Designing a minibinder against rubrerythrin

An isoleucine in a loop of rubrerythrin, from Bacillota, offers a binder two handles: a nonpolar side chain to pack against and a backbone to pair with. The rest of the site is mostly helical, mixing charged residues with leucines, histidines and a methionine.

Target sequence: MLPLLGCHNIPQIIEFVYDTIVDEATAAEFYSRLLREAPNDLHKEFIHHAMEDELDHLEKFTKVYCYLTGNLPQYIITPISFPSYKEGILMALKDELAAGEFYRDVQLSTTDQFIRDTFYYAMVDELEHATMFSTIYNTL

Starting minibinder, 66 residues: ENWELVKHEYAERPSLADAQALAAELRAEFEAIAKDLPPGSRVKVFLIHLDDGSVAVIALLLKPKQ

The two are predicted to dock like this:
């Protein structure tokens, strides 16, 4: 379906930002557990980079949520288990690719420059993370 | 990114109050280590509420890459 256009999409954008906050917090928690199992310095570097970026995104999207609603977001996450380190890396790769596509779509669905810039920034990082996870996955 | 990870800690606590106490401990510990690191080194601590009522604490000590 075509994305909604115009300024009357604010409730939907708030929902997207909220979902993004939950997803970023979930990813950061997941990567923090993966980092403890990293087998060498390359894996540690890439997982740490992604984890720190997800925490930075969490802060940025919290600001967007406050901008739109006047309130701090209240949320909880469901930690995602991984059956092995290798499978955890593959799960991360798939999630980063999906996040990149979602952020692109949200960016394209609004005319508010602050929201667009924030989703664009995060989209580029998620695609970079997908490249990093693909690289270290292929070493396992 | 222009930072190198010096130290990382992950823990869960059964309540927000317990998580806040741990966060303060980790911040103090990491700040003490940071005094021996280059200027620009940063301590970040995050609290994330989990669906079982507990709170995850994530702490990072970062230093600038050379």

That isoleucine is the target's I77, and the binder's H49 and D51 form backbone hydrogen bonds with it, while binder strands lie across the neighboring helices. All structures and outcomes here are computed, and no experiment backs them. Each design mutates the baseline, meaning the best design so far, and is compared with it.

Design 1. With E to L at position 4, predicted affinity falls. E4, on the binder's first strand, only grazes the target's H48, and leucine finds no lasting contact. So small a change at the interface does little to explain the loss, and E4 stays.

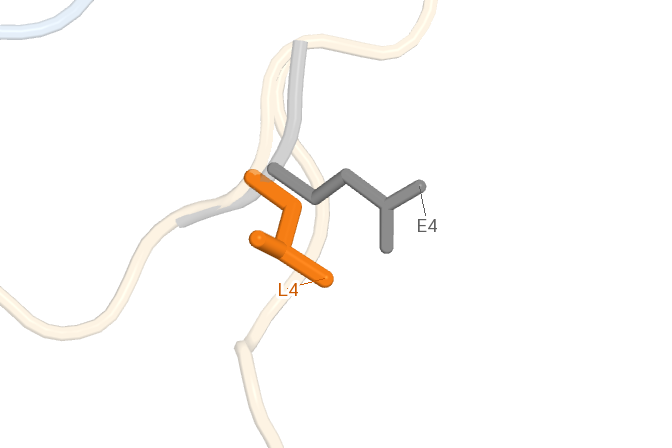
E to L at position 4, old side chain gray and new orange, with no target residue (blue in the close-ups) near enough to draw. Dashes in these pictures mark polar contacts in a single prediction; only those that persist from model to model count as bonds in the text.

Design 2. H to Y at position 8 is predicted to be tolerated. Both rings rest against the target's S32, L35 and M51, and tyrosine adds a hydrogen bond to the S32 backbone. That bond may only repay the cost of displacing water. The baseline keeps H8.

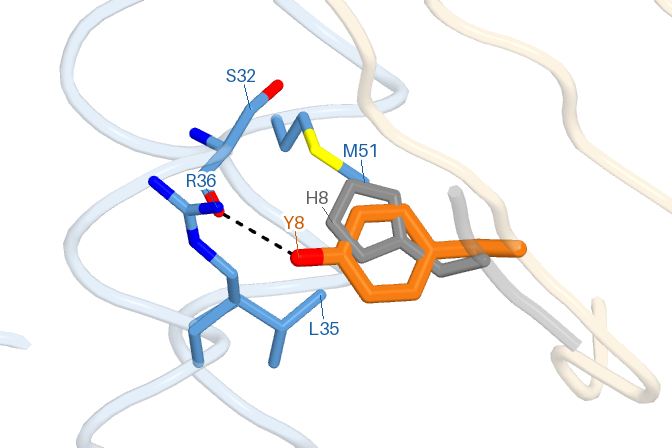
H to Y at position 8, beside target S32, L35, R36 and M51.

Design 3. K to R at position 44 is predicted to stabilize the complex. The lysine, on the second strand, has no steady partner, whereas arginine forms salt bridges with the target's E52, D56 and E59. The charge is unchanged, so the gain probably comes from arginine's broad guanidinium group, which can engage several carboxylates. R44 joins the baseline.

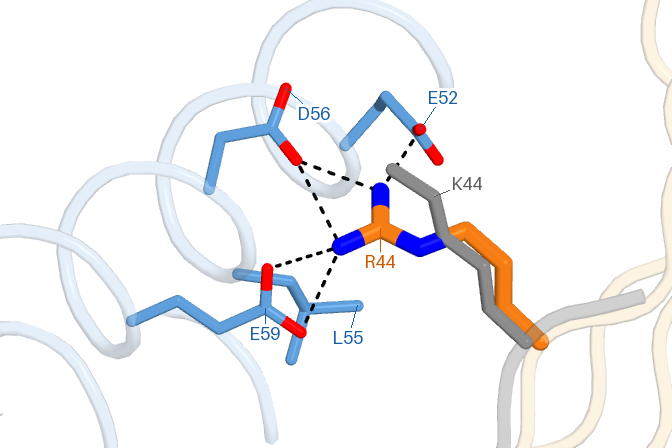
K to R at position 44, with target E52, L55, D56 and E59.

Design 4. L to F at position 5, together with H to E at position 8, makes the binder far less likely to bind, by the model. In the baseline, L5 touches the target's H48, while H8 hydrogen-bonds to its S32 and covers L35 and M51. The variant cannot be placed reliably and is dropped. A carboxylate against nonpolar residues could be costly, as could the larger ring, but the effects cannot be separated.

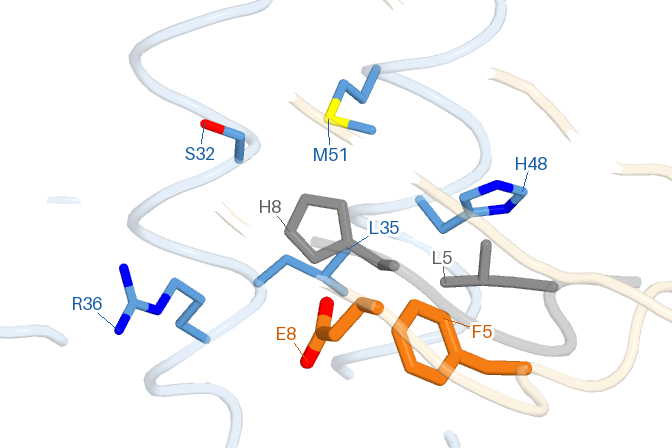
L to F at position 5 and H to E at position 8, near target S32, L35, R36, H48 and M51.

Design 5. R to G at position 44 with L to E at position 50 is predicted to be severely damaging. No dependable binding arrangement emerges. Glycine cannot make the arginine's salt bridges, and glutamate brings charge where leucine meets the target's I77 and P79. Either could be responsible, and neither is kept.

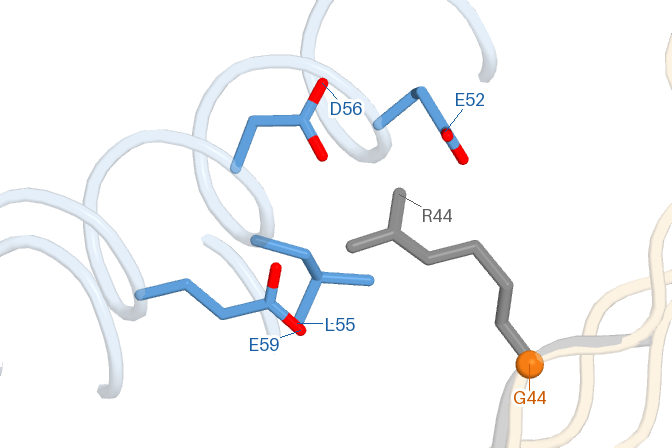
R to G at position 44, laid onto the baseline's pose, with target E52, L55, D56 and E59.

Design 6. F to P at position 46 leaves predicted affinity about level. In this binder loop, phenylalanine touches the target's L55 and E59, and proline only L55. New packing elsewhere may compensate: binder L5, R44 and I48 reach target L35, L55 and E29, respectively. The baseline is unchanged.

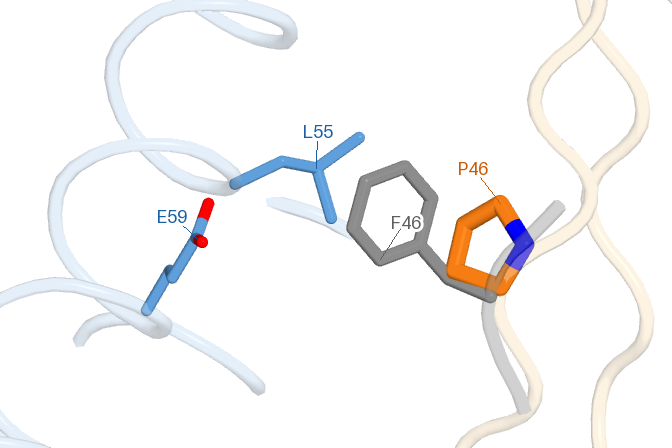
F to P at position 46, next to target L55 and E59.

Design 7. Predicted affinity rises with E to N at position 1. The binder's terminal glutamate lies near the target's D53, negative beside negative. Asparagine makes no steady contact here, so relief of that repulsion is the likely benefit. N1 is carried forward.

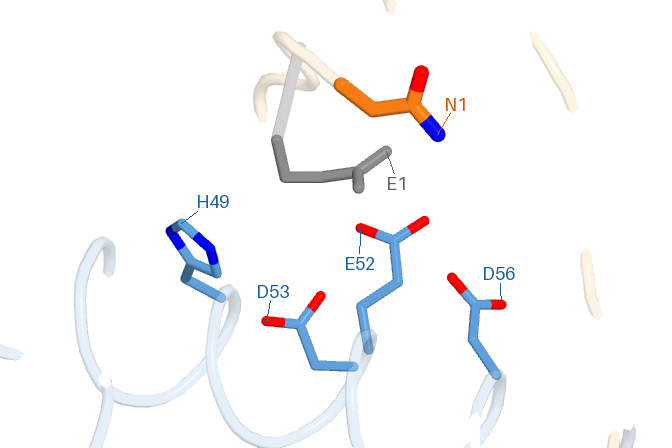
E to N at position 1, with target H49, E52, D53 and D56.

Design 8. I to L at position 58 is predicted to destabilize the complex. This fourth-strand side chain shifts from the target's S32 to its M51 and L55. Meanwhile binder H8 loses its hydrogen bond to S32, and binder Y10 and L60 lose their packing against target R36 and M51. Moving the side chain's branch point seems to unsettle its neighbors, so I58 stays.

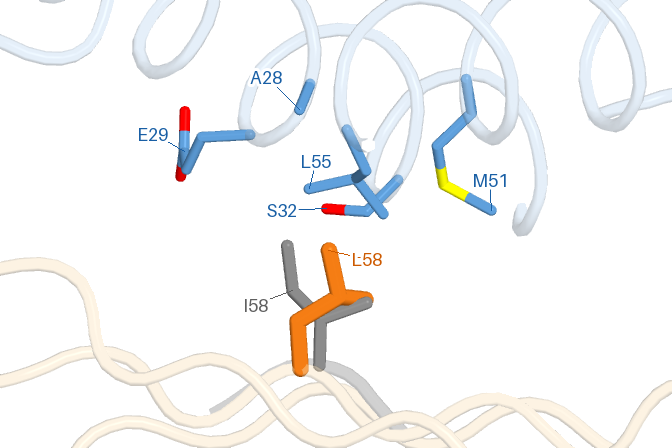
I to L at position 58, among target A28, E29, S32, M51 and L55.

Design 9. L to I at position 50 makes little predicted difference. Either isomer, on the third strand, lies against the target's I77 and P79, which apparently accept both shapes. Binder H8 picks up contact with target M51, but the baseline stands.

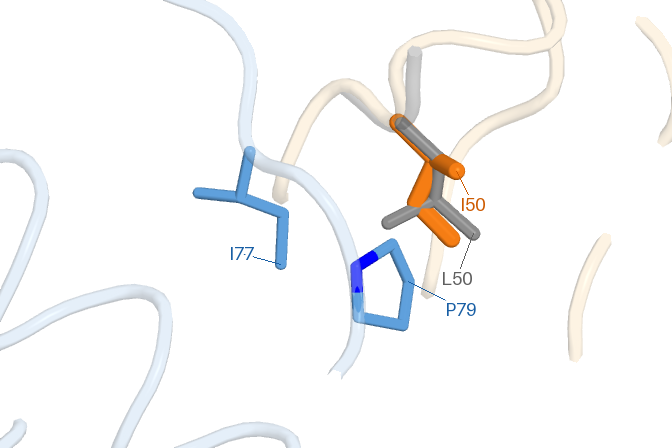
L to I at position 50, beside target I77 and P79.

Design 10. F to P at position 46 plus L to M at position 50 is predicted to be advantageous. Proline keeps the contact with target L55, while the longer, flexible methionine holds I77 and P79 and also reaches E29. Binder N1 gains a hydrogen bond to the target's H49 backbone, and binder R44 and I48 gain packing against E52 and E29. Proline alone is neutral on an earlier baseline, which points to methionine or the pairing. Both enter the baseline.

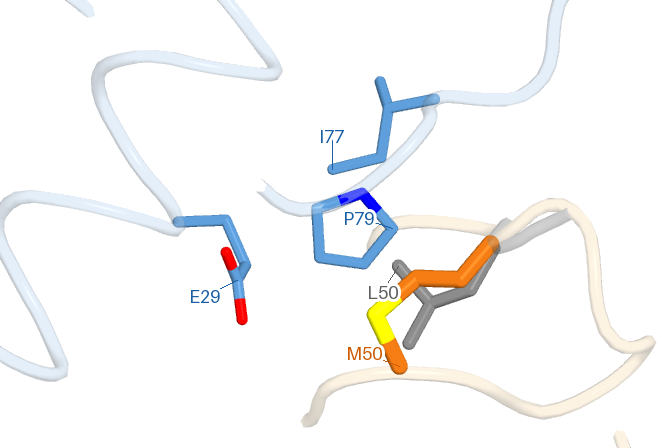
L to M at position 50, with target E29, I77 and P79.

Design 11. With P to M at position 46 and L to Y at position 62, predicted affinity falls sharply. Methionine touches the target's L58 as well as L55, and tyrosine keeps leucine's contact with target H48 while hydrogen-bonding to E52. Binder K65 also gains a salt bridge to target E45. However, binder N1 loses its hydrogen bonds to target H49, and R44 its packing against E52. These losses may matter, though they hardly explain so large a drop. Neither mutation can be blamed alone, and both are discarded.

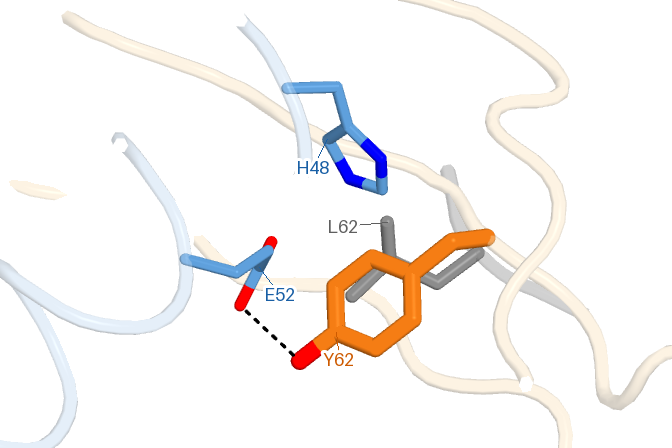
L to Y at position 62, near target H48 and E52.

Design 12. L to E at position 62 makes binding more likely, by the model. Like leucine, this fourth-strand glutamate leans on the target's H48, but it also hydrogen-bonds to it, and binder N1 gains a hydrogen bond to target E52. These bonds presumably outweigh having the new negative charge near E52. The baseline takes E62.

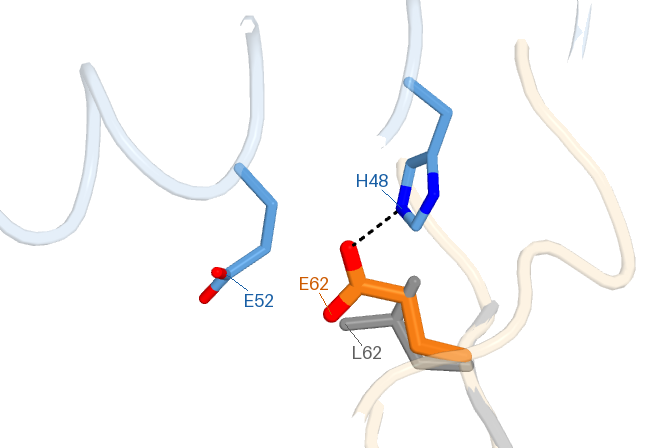
L to E at position 62, beside target H48 and E52.

Design 13. L to H at position 5 combined with Y to W at position 10 is predicted to be damaging. Histidine keeps the target's H48 but gives up its nonpolar L35. Tryptophan preserves the hydrogen bond to target E29 and contact with R33 and R36, while trading packing against E29 for S32. Binder H8 gains contacts, but N1 loses its bond to target E52. Poorer cover of L35 or the bulkier ring may be the cause, and L5 and Y10 remain.

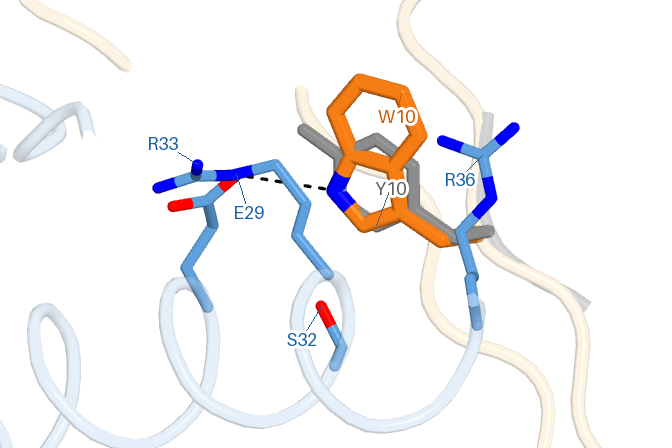
Y to W at position 10, with target E29, S32, R33 and R36.

Design 14. Predicted affinity holds steady with I to L at position 48. Both third-strand side chains sit against the target's A25, E29 and I77, suggesting that nonpolar bulk matters more here than branching. Binder N1 loses its bond to target E52 at no evident cost. I48 is retained.

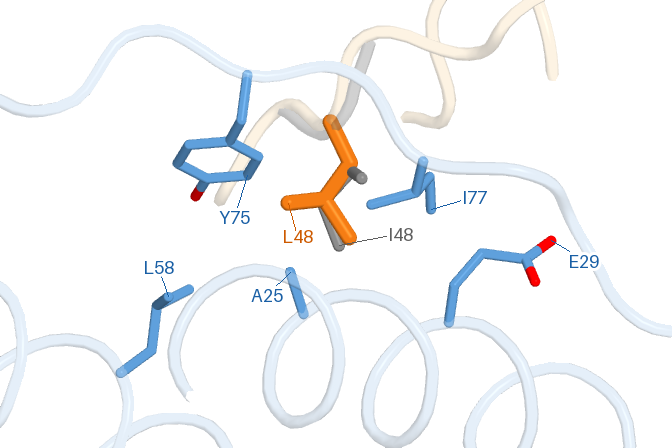
I to L at position 48, among target A25, E29, L58, Y75 and I77.

Design 15. M to H at position 50 is predicted to be tolerated. Histidine still meets the target's I77 and P79, and replaces packing against E29 with a hydrogen bond, while binder I48 loses touch with target A25. The changes may cancel out, and M50 stays.

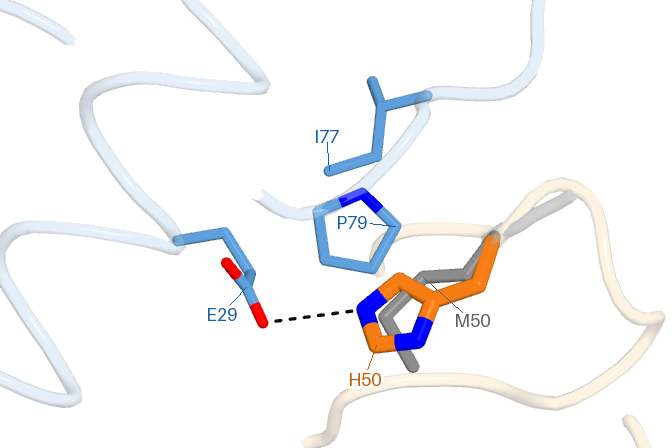
M to H at position 50, near target E29, I77 and P79.

Design 16. E to D at position 4 has no clear effect on predicted affinity. Both acids merely brush the target's H48, so shortening the side chain while keeping its charge probably alters little. The baseline keeps E4.

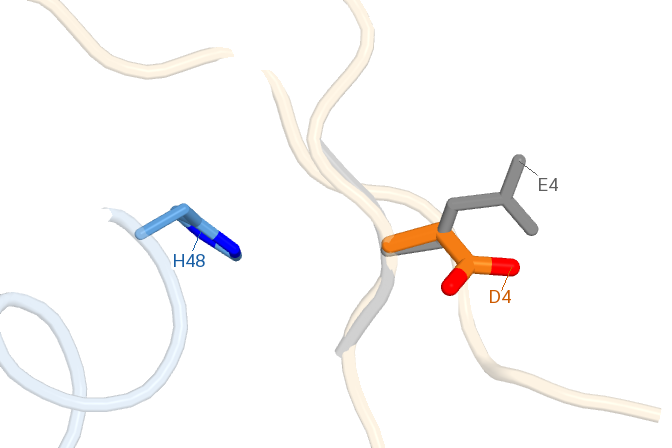
E to D at position 4, with target H48.

Design 17. By the model, H to M at position 49 leaves binding about as likely as before. Methionine adds contact with the target's I76, and the backbone hydrogen bond to I77 persists. That bond needs no particular side chain, which may explain the tie. The binder retains H49.

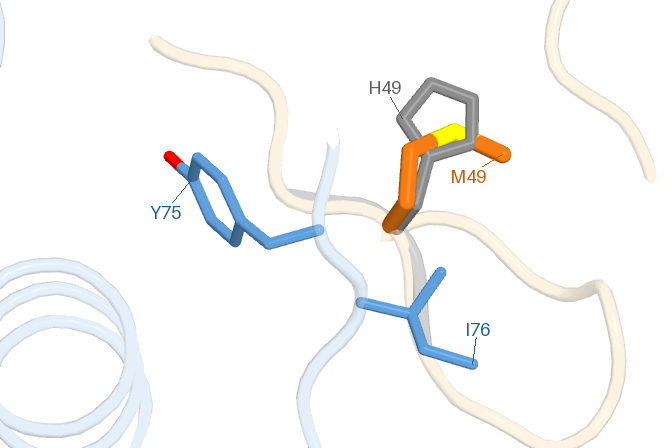
H to M at position 49, beside target Y75 and I76.

Design 18. M to N at position 50 is predicted to be neutral. Asparagine touches only the target's P79, giving up methionine's contacts with E29 and I77. The contacts do not explain why this costs so little, and it cautions against crediting design 10 to methionine's reach toward E29. M50 remains.

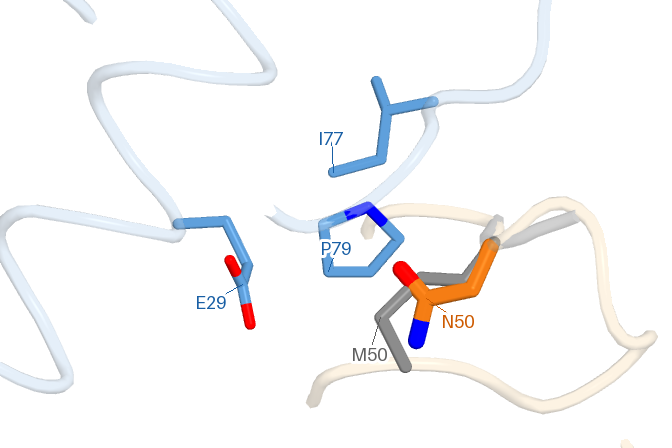
M to N at position 50, with target E29, I77 and P79.

The best of the series is design 12, whose predicted interface is confident and ranks far above that of the start. It carries E to N at position 1, K to R at 44, F to P at 46, L to M at 50 and L to E at 62.

Final sequence: NNWELVKHEYAERPSLADAQALAAELRAEFEAIAKDLPPGSRVRVPLIHMDDGSVAVIALLEKPKQ

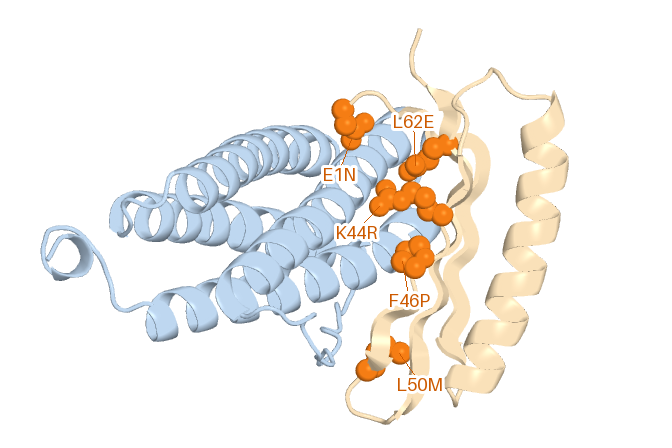
The final complex, target pale blue and binder pale orange, with side chains that differ from the start as orange spheres.

The predictions favor a binder that suits the target's acidic stretch from E52 to E59: arginine at binder position 44 for salt bridging, and neutral asparagine rather than glutamate at position 1. An acid is still welcome at position 62, where it can hydrogen-bond to the target's H48.

Across the helices, the favored design uses L5, a histidine at position 8 (tyrosine also serves), Y10 and I58 to cover the target's surface from E29 to R36. At the target loop, it keeps backbone bonds from binder positions 49 and 51 to I77, with isoleucine or leucine at 48. Proline at 46 with methionine at 50 is favored, although histidine or asparagine at 50 does about as well.

The predictions argue against leucine at binder position 4 or 58. They also disfavor F5 with E8, G44 with E50, M46 with Y62, and H5 with W10, each judged only as a pair. An added contact does not by itself raise predicted affinity, so each mutation is best weighed alongside what its neighbors gain or lose.